The target is a DUF4160 domain-containing protein from Alphaproteobacteria: MPTIAEFDGIKILMYYQDHDPPHFHVEYGDCEALIRVADLALIEGDVPGRVLRRVNEWARTRQADLALNWVKCRSHVAPDRL

The starting binder is a nanobody of 122 residues: DVQLVESGGGLVQPGGSLRLSCAASGFTFSTYIMGWFRQAPGKEREFIGAITPSGGRTFYAVSEKGRFTISRDNSKNTLYLQMNSLRPEDTAVYYCAAKSVVAAPDEPSLYWGQGTLVTVSS

Modelled complex:
């Protein structure tokens, strides 16, 4: 499972051949969440509110890269680090 | 020099159809993932969908509701967006984007066109 970014103790990951809709995974300590790329909504799991805000700040300027990385992952191509 | 040039935008009545094109040059088109995005006035840029390098698979944002179709012709270095059943809320500047499957350390991994305006109004 490729890590595409890491900051402030937070890991951002994408899985190969993951399900629709386009999303990425967030890991922070023992917490895990799934964030939809299109609107940055938390769609599954749980992370502290401060972590979610930090992730949204990071992702807001990178939604195009995240969407296209997801397409790469669906094609078994390694995503770019962001 | 990488260039992406969108065309085909314009004024169209609600319920109408429009086909956008994105002409690519300056890179090996057939090895890039291509995507369409749009940005309505006062809103953030929205992902529409993407297509694999071979054109064998397409992916769409959940919100597009099946009215849009993405295709590519690698012999013409051109990406297409077919839009049907257009509504006033589809009014936006439409952008194509190219993402390299392999990026050099100091090369942008994502390229953008300058956009083409679509206005849906009577």
């Amino acid at each position: 499972m490729p890590t595409i970014a890491e900051f402030d103790g937070i890991k951002i990951l994408m899985y190969y051949q993951d399900h629709d809709p386009p999303h990425f995974h967030v890991e922070y300590g023992d917490c895990e969440a799934l964030i939809r790329v299109a609107d940055l909504a938390l769609i599954e799991g749980d992370v502290p509110g401060r972590v979610l805000r930090r992730v949204n700040e990071w992702a807001r300027t990178r939604q195009a890269d995240l969407a296209l990385n997801w397409v790469k992952c669906r094609s078994h191509v390694a995503p770019d680090r962001l | 020099d990488v260039q992406l040039v969108e065309s085909g935008g314009g004024l169209v009545q609600p319920g109408g159809s429009l086909r956008l094109s994105c002409a690519a040059s300056g890179f090996t088109f057939s090895t890039y993932i291509m995507g369409w995005f749009r940005q309505a006035p006062g809103k953030e840029r929205e992902f529409i969908g993407a297509i694999t390098p071979s054109g064998g698979r397409t992916f769409y944002a959940v919100s597009e509701k099946g009215r849009f179709t993405i295709s590519r012709d690698n012999s013409k270095n051109t990406l297409y967006l077919q839009m049907n059943s257009l509504r006033p809320e589809d009014t936006a500047v439409y952008y194509c984007a190219a993402k390299s499957v392999v990026a050099a350390p100091d090369e942008p991994s994502l390229y953008w066109g300058q956009g083409t305006l679509v206005t849906v109004s009577s």

The site is a helical stretch of the target, Q63 to S75, and the following loop, V77 to L82. It offers nonpolar side chains at A64, A67, L68 and V71, acids at D65 and D80, and bases at K72 and R74. The nanobody meets it with all three CDR loops and part of its framework. Numbering is sequential along each chain, with no antibody scheme. All structures and binding effects described here come from computation rather than experiment.

## S100G and A103L

Were the binder to carry S100G and A103L in CDR3, how would it fare against the starting design? Likely better.

Glycine keeps the backbone hydrogen bond to target K72, while leucine reaches target D80, which alanine does not. Binder S109 gains a hydrogen bond to target D65, and binder K99 shifts its packing from target N69 to D65. Neither mutation can take sole credit, and both carry forward.

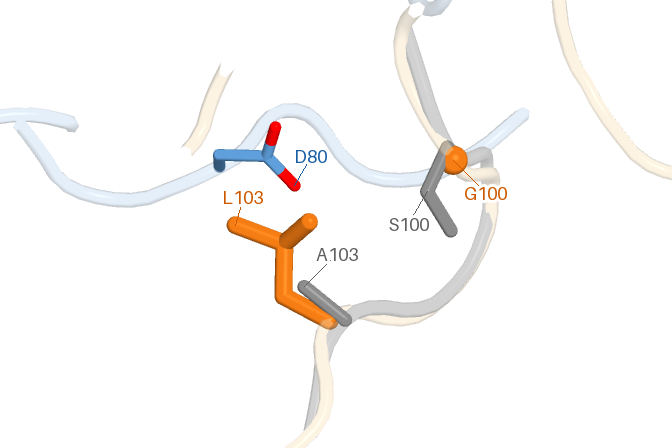
S100G and A103L with target D80, showing old side chains in gray, new in orange and the target in blue. These views use one predicted model apiece and draw its polar contacts as dashes; some don't hold up in repeat predictions, and the text doesn't count them.

## G100E

Does G100E weaken or strengthen binding relative to the best design so far? It is predicted to weaken it.

Binder G100 holds target K72 through its backbone. An acid near that lysine might seem attractive, but the variant cannot be placed reliably on the target. Perhaps this part of CDR3 accommodates only small residues, such as glycine or serine.

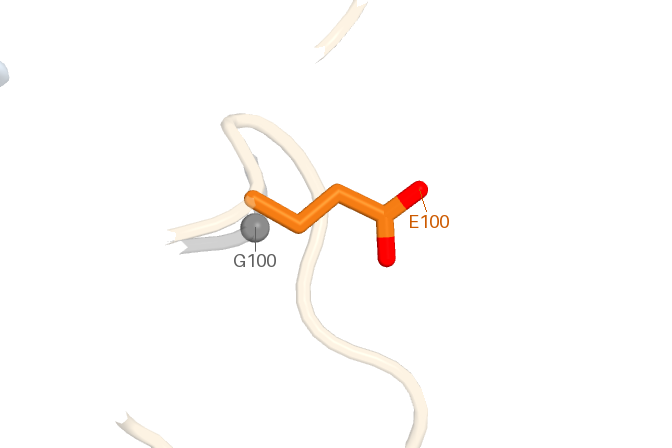
G100E, with no target residue near enough to draw.

## V102L

True or false, the V102L variant and the best design so far bind about equally? False; the variant is predicted to bind far worse.

Binder V102, in CDR3, has no lasting contact with the target, yet leucine here leaves the binding arrangement uncertain. The contacts do not explain the loss.

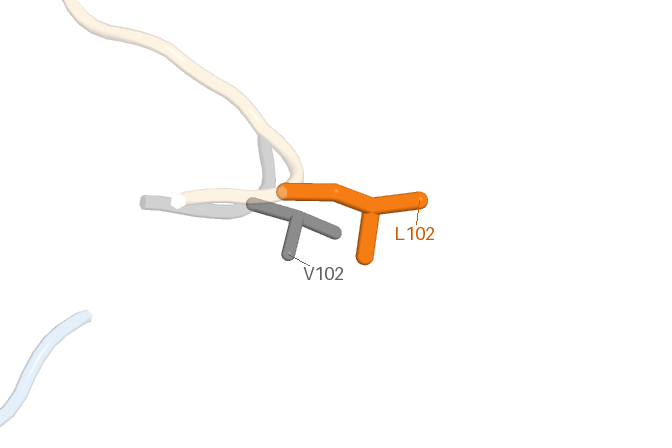
V102L, with no target residue within drawing range.

## F59L and G100A

How would a binder with F59L in CDR2 and G100A in CDR3 compare with the best design so far? Likely far worse.

The binder's F59 ring lies against target V71 and R74, and its G100 backbone bonds to target K72. With both replaced, no dependable complex emerges. Losing the ring, crowding the loop or both could be responsible.

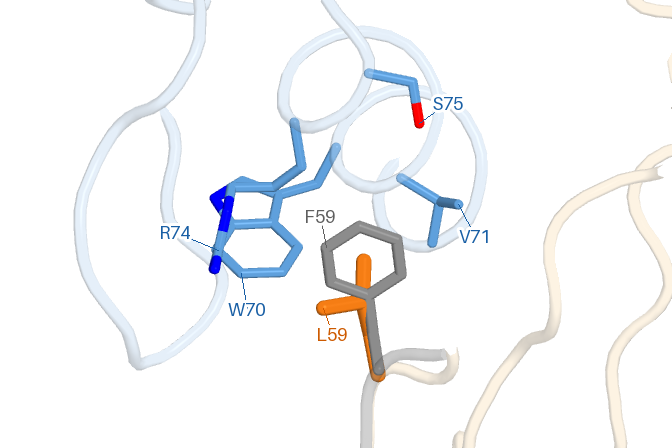
F59L with target W70, V71, R74 and S75.

## K99H

Does K99H strengthen binding or weaken it? Predicted binding weakens.

Binder K99, in CDR3, runs past target L68 and K72 and forms salt bridges with D65 and D80. Histidine instead rests on target V71, with the nanobody bound differently. Being shorter and mostly uncharged, it probably cannot bridge those acids.

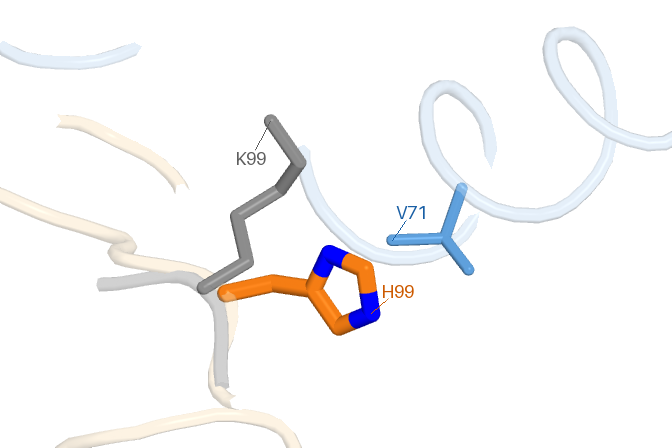
K99H with target V71, the two binders superimposed.

## A97R

Is it true that the A97R variant binds about as well as the best design so far? No, its modelled binding is far worse.

Binder A97, at the base of CDR3, only grazes target L68. Arginine gives no trustworthy placement, possibly because a long, charged side chain fits poorly beside that leucine.

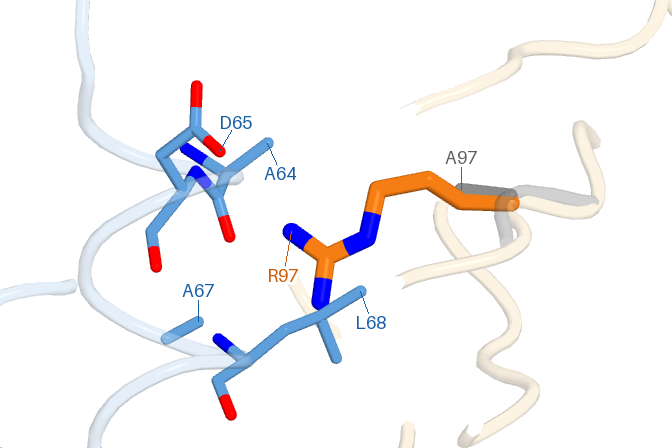
A97R laid onto the earlier pose, with target A64, D65, A67 and L68.

## F59V

Were the binder to carry F59V, how would it fare? Likely far worse than the best design so far.

Valine replaces the ring that covers target V71 and R74, and the binder's position becomes uncertain. This mutation comes alone, so it suggests that the broad face of phenylalanine matters here.

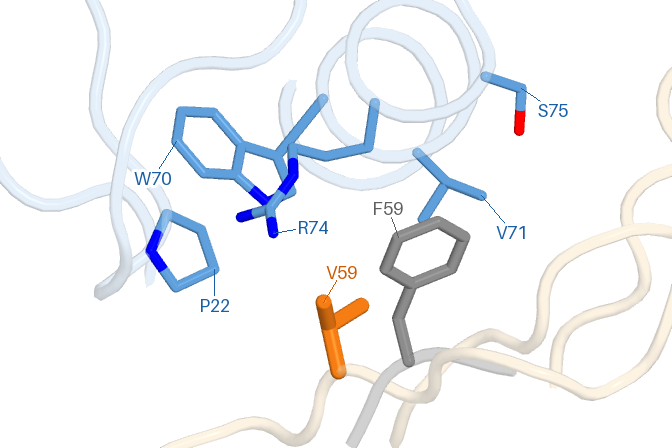
F59V with target P22, W70, V71, R74 and S75.

## T52S

Does T52S, in CDR2, weaken or strengthen binding? It is expected to weaken it greatly.

Binder T52 merely brushes target S75. Serine keeps the hydroxyl and drops a methyl group, yet yields no convincing complex. So faint a contact does not account for so large an effect.

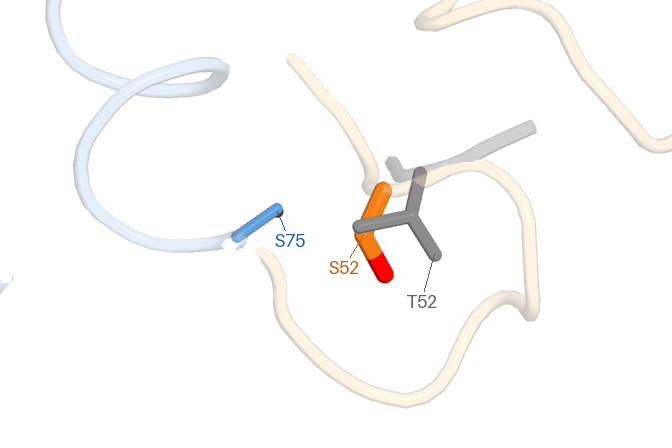
T52S with target S75.

## A97E and K99Q

True or false, a variant with A97E and K99Q roughly matches the best design so far? False; it is predicted to bind worse.

The nanobody sits differently. Its E97 forms a salt bridge with target R74, while its Q99 hydrogen bonds to that arginine and touches target V71. These contacts apparently fail to repay the lost bridges to target D65 and D80, though the two mutations cannot be judged separately.

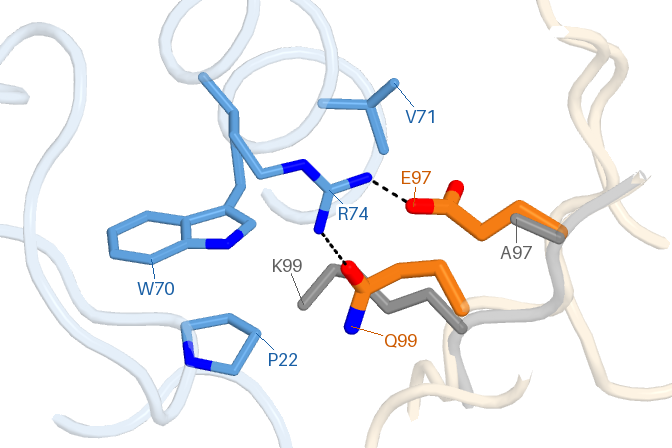
A97E and K99Q with target P22, W70, V71 and R74, the two binders superimposed.

## R57Y

How would R57Y, in CDR2, fare against the best design so far? Likely worse.

Binder R57 hydrogen bonds to the backbone of target R74, despite their like charges. Tyrosine removes that repulsion, bonds to target D20 and W70, and lies against W70 and R74. But the binder shifts: its A50 and F59 leave target V71, and its F37 leaves target L68. That lost packing may outweigh the gains, which include binder F59 reaching target P22 and V37.

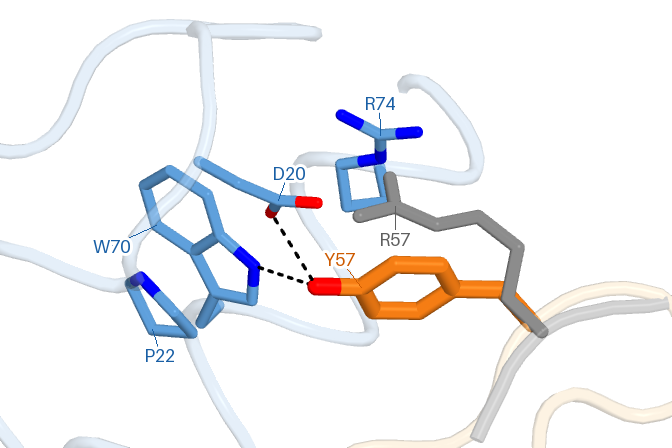
R57Y with target D20, P22, W70 and R74, the two binders superimposed.

## I33P and K99F

Do I33P and K99F together strengthen or weaken binding? They sharply weaken predicted binding.

Binder I33, in CDR1, sits against target V71 and K72, while binder K99 pairs with target D65 and D80. The variant has no clear binding arrangement. Proline may distort CDR1, and phenylalanine cannot form salt bridges, so either could contribute.

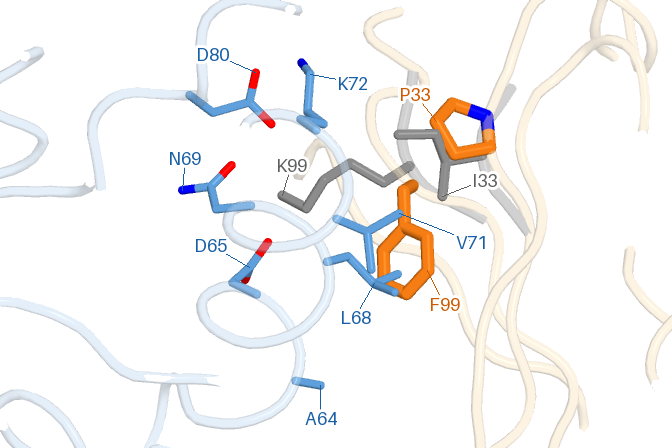
I33P and K99F laid onto the earlier pose, with target residues including D65, V71, K72 and D80.

## I33L

Is it true that I33L leaves binding about where it is? No, computed binding is worse.

Leucine keeps target V71 but trades K72 for L68, and binder F47 also reaches target V71. Leucine and isoleucine are the same size, so shape probably makes the difference.

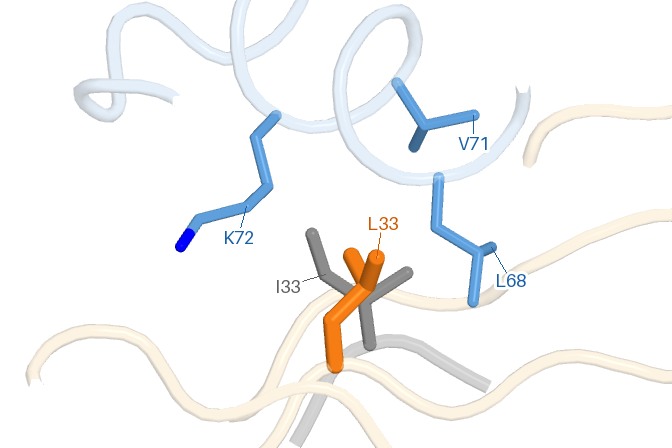
I33L with target L68, V71 and K72.

## L103R

Were the binder to carry L103R in CDR3, how would it compare with the best design so far? Likely better.

Arginine keeps leucine's contact with target D80 and adds a hydrogen bond to the backbone of target R81. Its long stem and polar tip plausibly serve both purposes, and positive charge may suit the nearby acid. R103 carries forward.

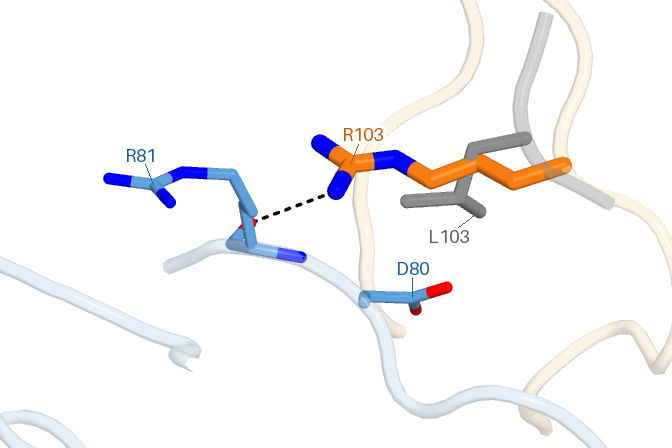
L103R with target D80 and R81.

## I33N

Does I33N weaken or strengthen this R103 design? Modelled binding weakens.

Asparagine touches target V71 but loses K72, although binder E44 and K99 pick up target R60 and N69, respectively. A small polar amide is probably a poor partner for valine and the hydrocarbon stem of lysine.

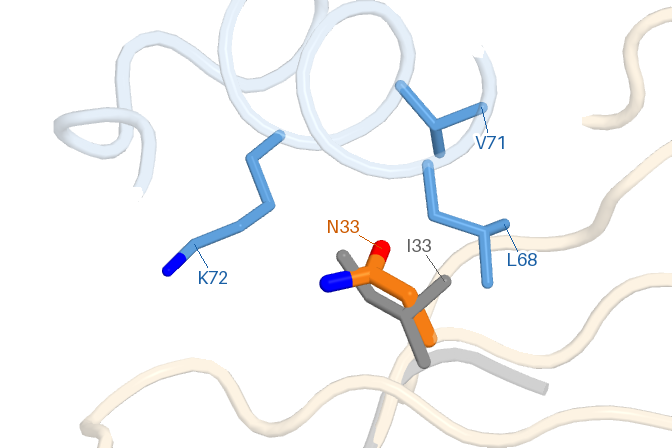
I33N with target L68, V71 and K72.

## I33R

True or false, I33R binds about as well as the best design so far? False; it is expected to bind far worse.

Where isoleucine fits against target V71 and K72, arginine gives no reliable structure for the complex. Its positive charge may be unwelcome beside both the valine and the lysine.

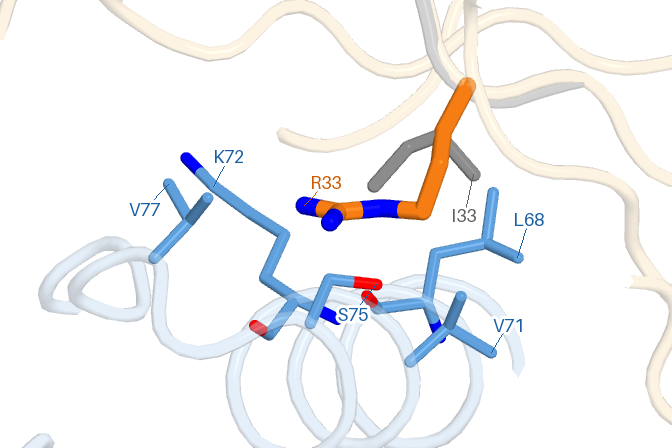
I33R laid onto the earlier pose, with target L68, V71, K72, S75 and V77.

## I33F

How would a binder carrying I33F fare against the best design so far? Likely far better.

Phenylalanine retains target V71 and K72 and extends to S75 and V77, while binder K99 adds packing against target D80. A broad, uncharged ring seems able to span the target's helix and adjoining loop. F33 carries forward.

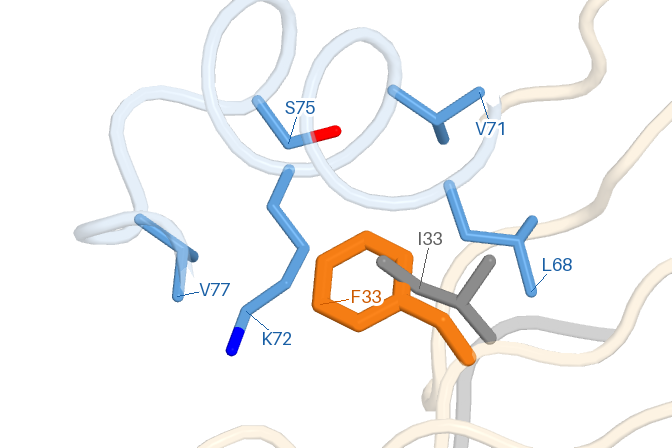
I33F with target L68, V71, K72, S75 and V77.

## K99D and R103K

Do K99D and R103K strengthen or weaken binding? The prediction is a large weakening.

Binder K99 bridges target D65 and D80, and binder R103 bonds to the backbone of target R81. The variant cannot be positioned with confidence. Repulsion between D99 and the target's acids is a plausible cause, but R103K may contribute.

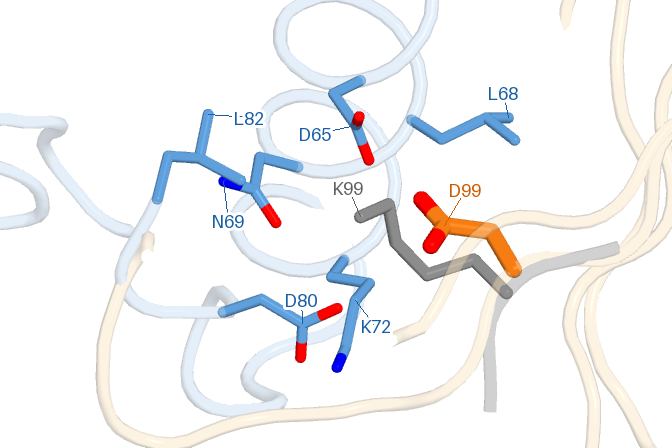
K99D laid onto the earlier pose, with target residues including D65, L68, K72 and D80.

## F33V

Is it true that F33V and the best design so far bind about equally? No, the variant's predicted binding is far worse.

Valine touches target L68 and V71 but gives up K72, S75 and V77. Binder V101 picks up target V77, and binder K99 shifts its packing from target D80 to N69. Nonpolar character without the ring's reach appears insufficient.

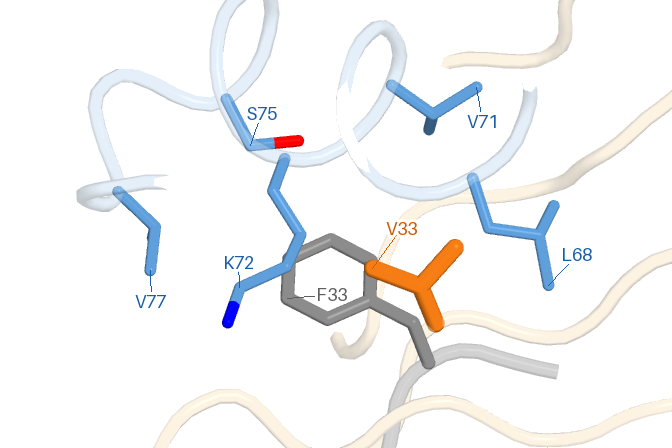
F33V with target L68, V71, K72, S75 and V77.

## S109A

Were the binder to carry S109A in CDR3, how would it fare? Likely worse than the best design so far.

Serine hydrogen bonds to target D65, whereas alanine only skims D65 and D80. The missing hydroxyl is the simplest explanation, and S109 stays.

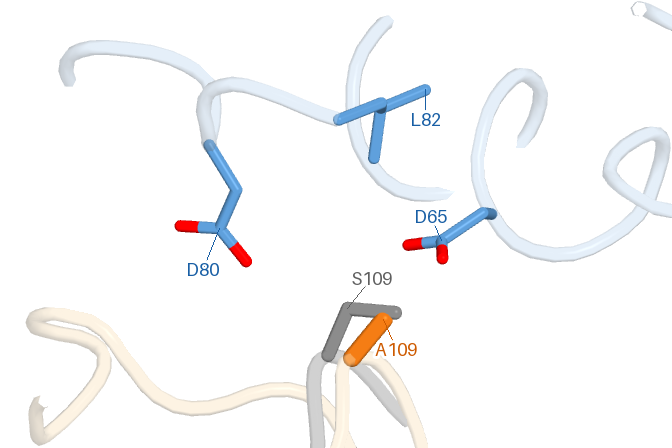
S109A with target D65, D80 and L82.

## What this target wants

The best design overall carries I33F, S100G and A103R, and is predicted to bind far better than the start, with a confidently modelled interface: DVQLVESGGGLVQPGGSLRLSCAASGFTFSTYFMGWFRQAPGKEREFIGAITPSGGRTFYAVSEKGRFTISRDNSKNTLYLQMNSLRPEDTAVYYCAAKGVVRAPDEPSLYWGQGTLVTVSS

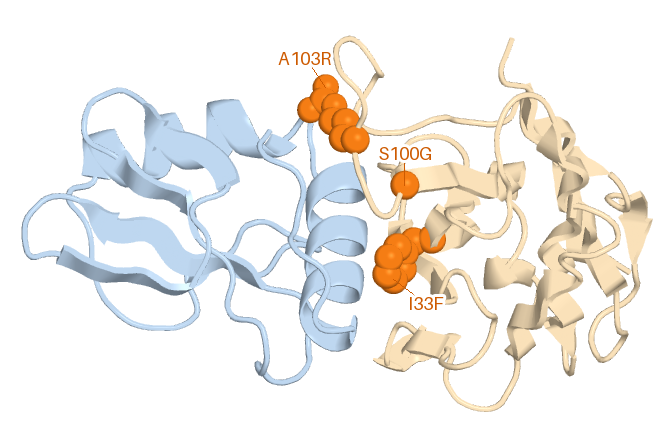
The final complex, with the target pale blue, the binder pale orange and side chains that differ from the start as orange spheres.

The predictions favor aromatic rings around target V71. Binder F33 reaches from there to target K72, S75 and V77, and binder F59 to target R74. Binder F37, F47, A50, L110 and W112 complete the cover over the helix, though no variant tests them.

Around target D65 and D80, the predictions favor positive charge and hydrogen bond donors: lysine at binder position 99 for the salt bridges, serine at 109 for target D65, and arginine at 103 for the backbone of target R81. A small residue appears to suit binder position 100, whose backbone holds target K72.

They disfavor smaller, polar or positively charged replacements for binder F33, loss of the ring at 59 or the charge at 99, and bulky charged residues at 97. They also favor keeping binder T52, R57 and V102, where even a conservative mutation or one that adds local contacts lowers predicted binding.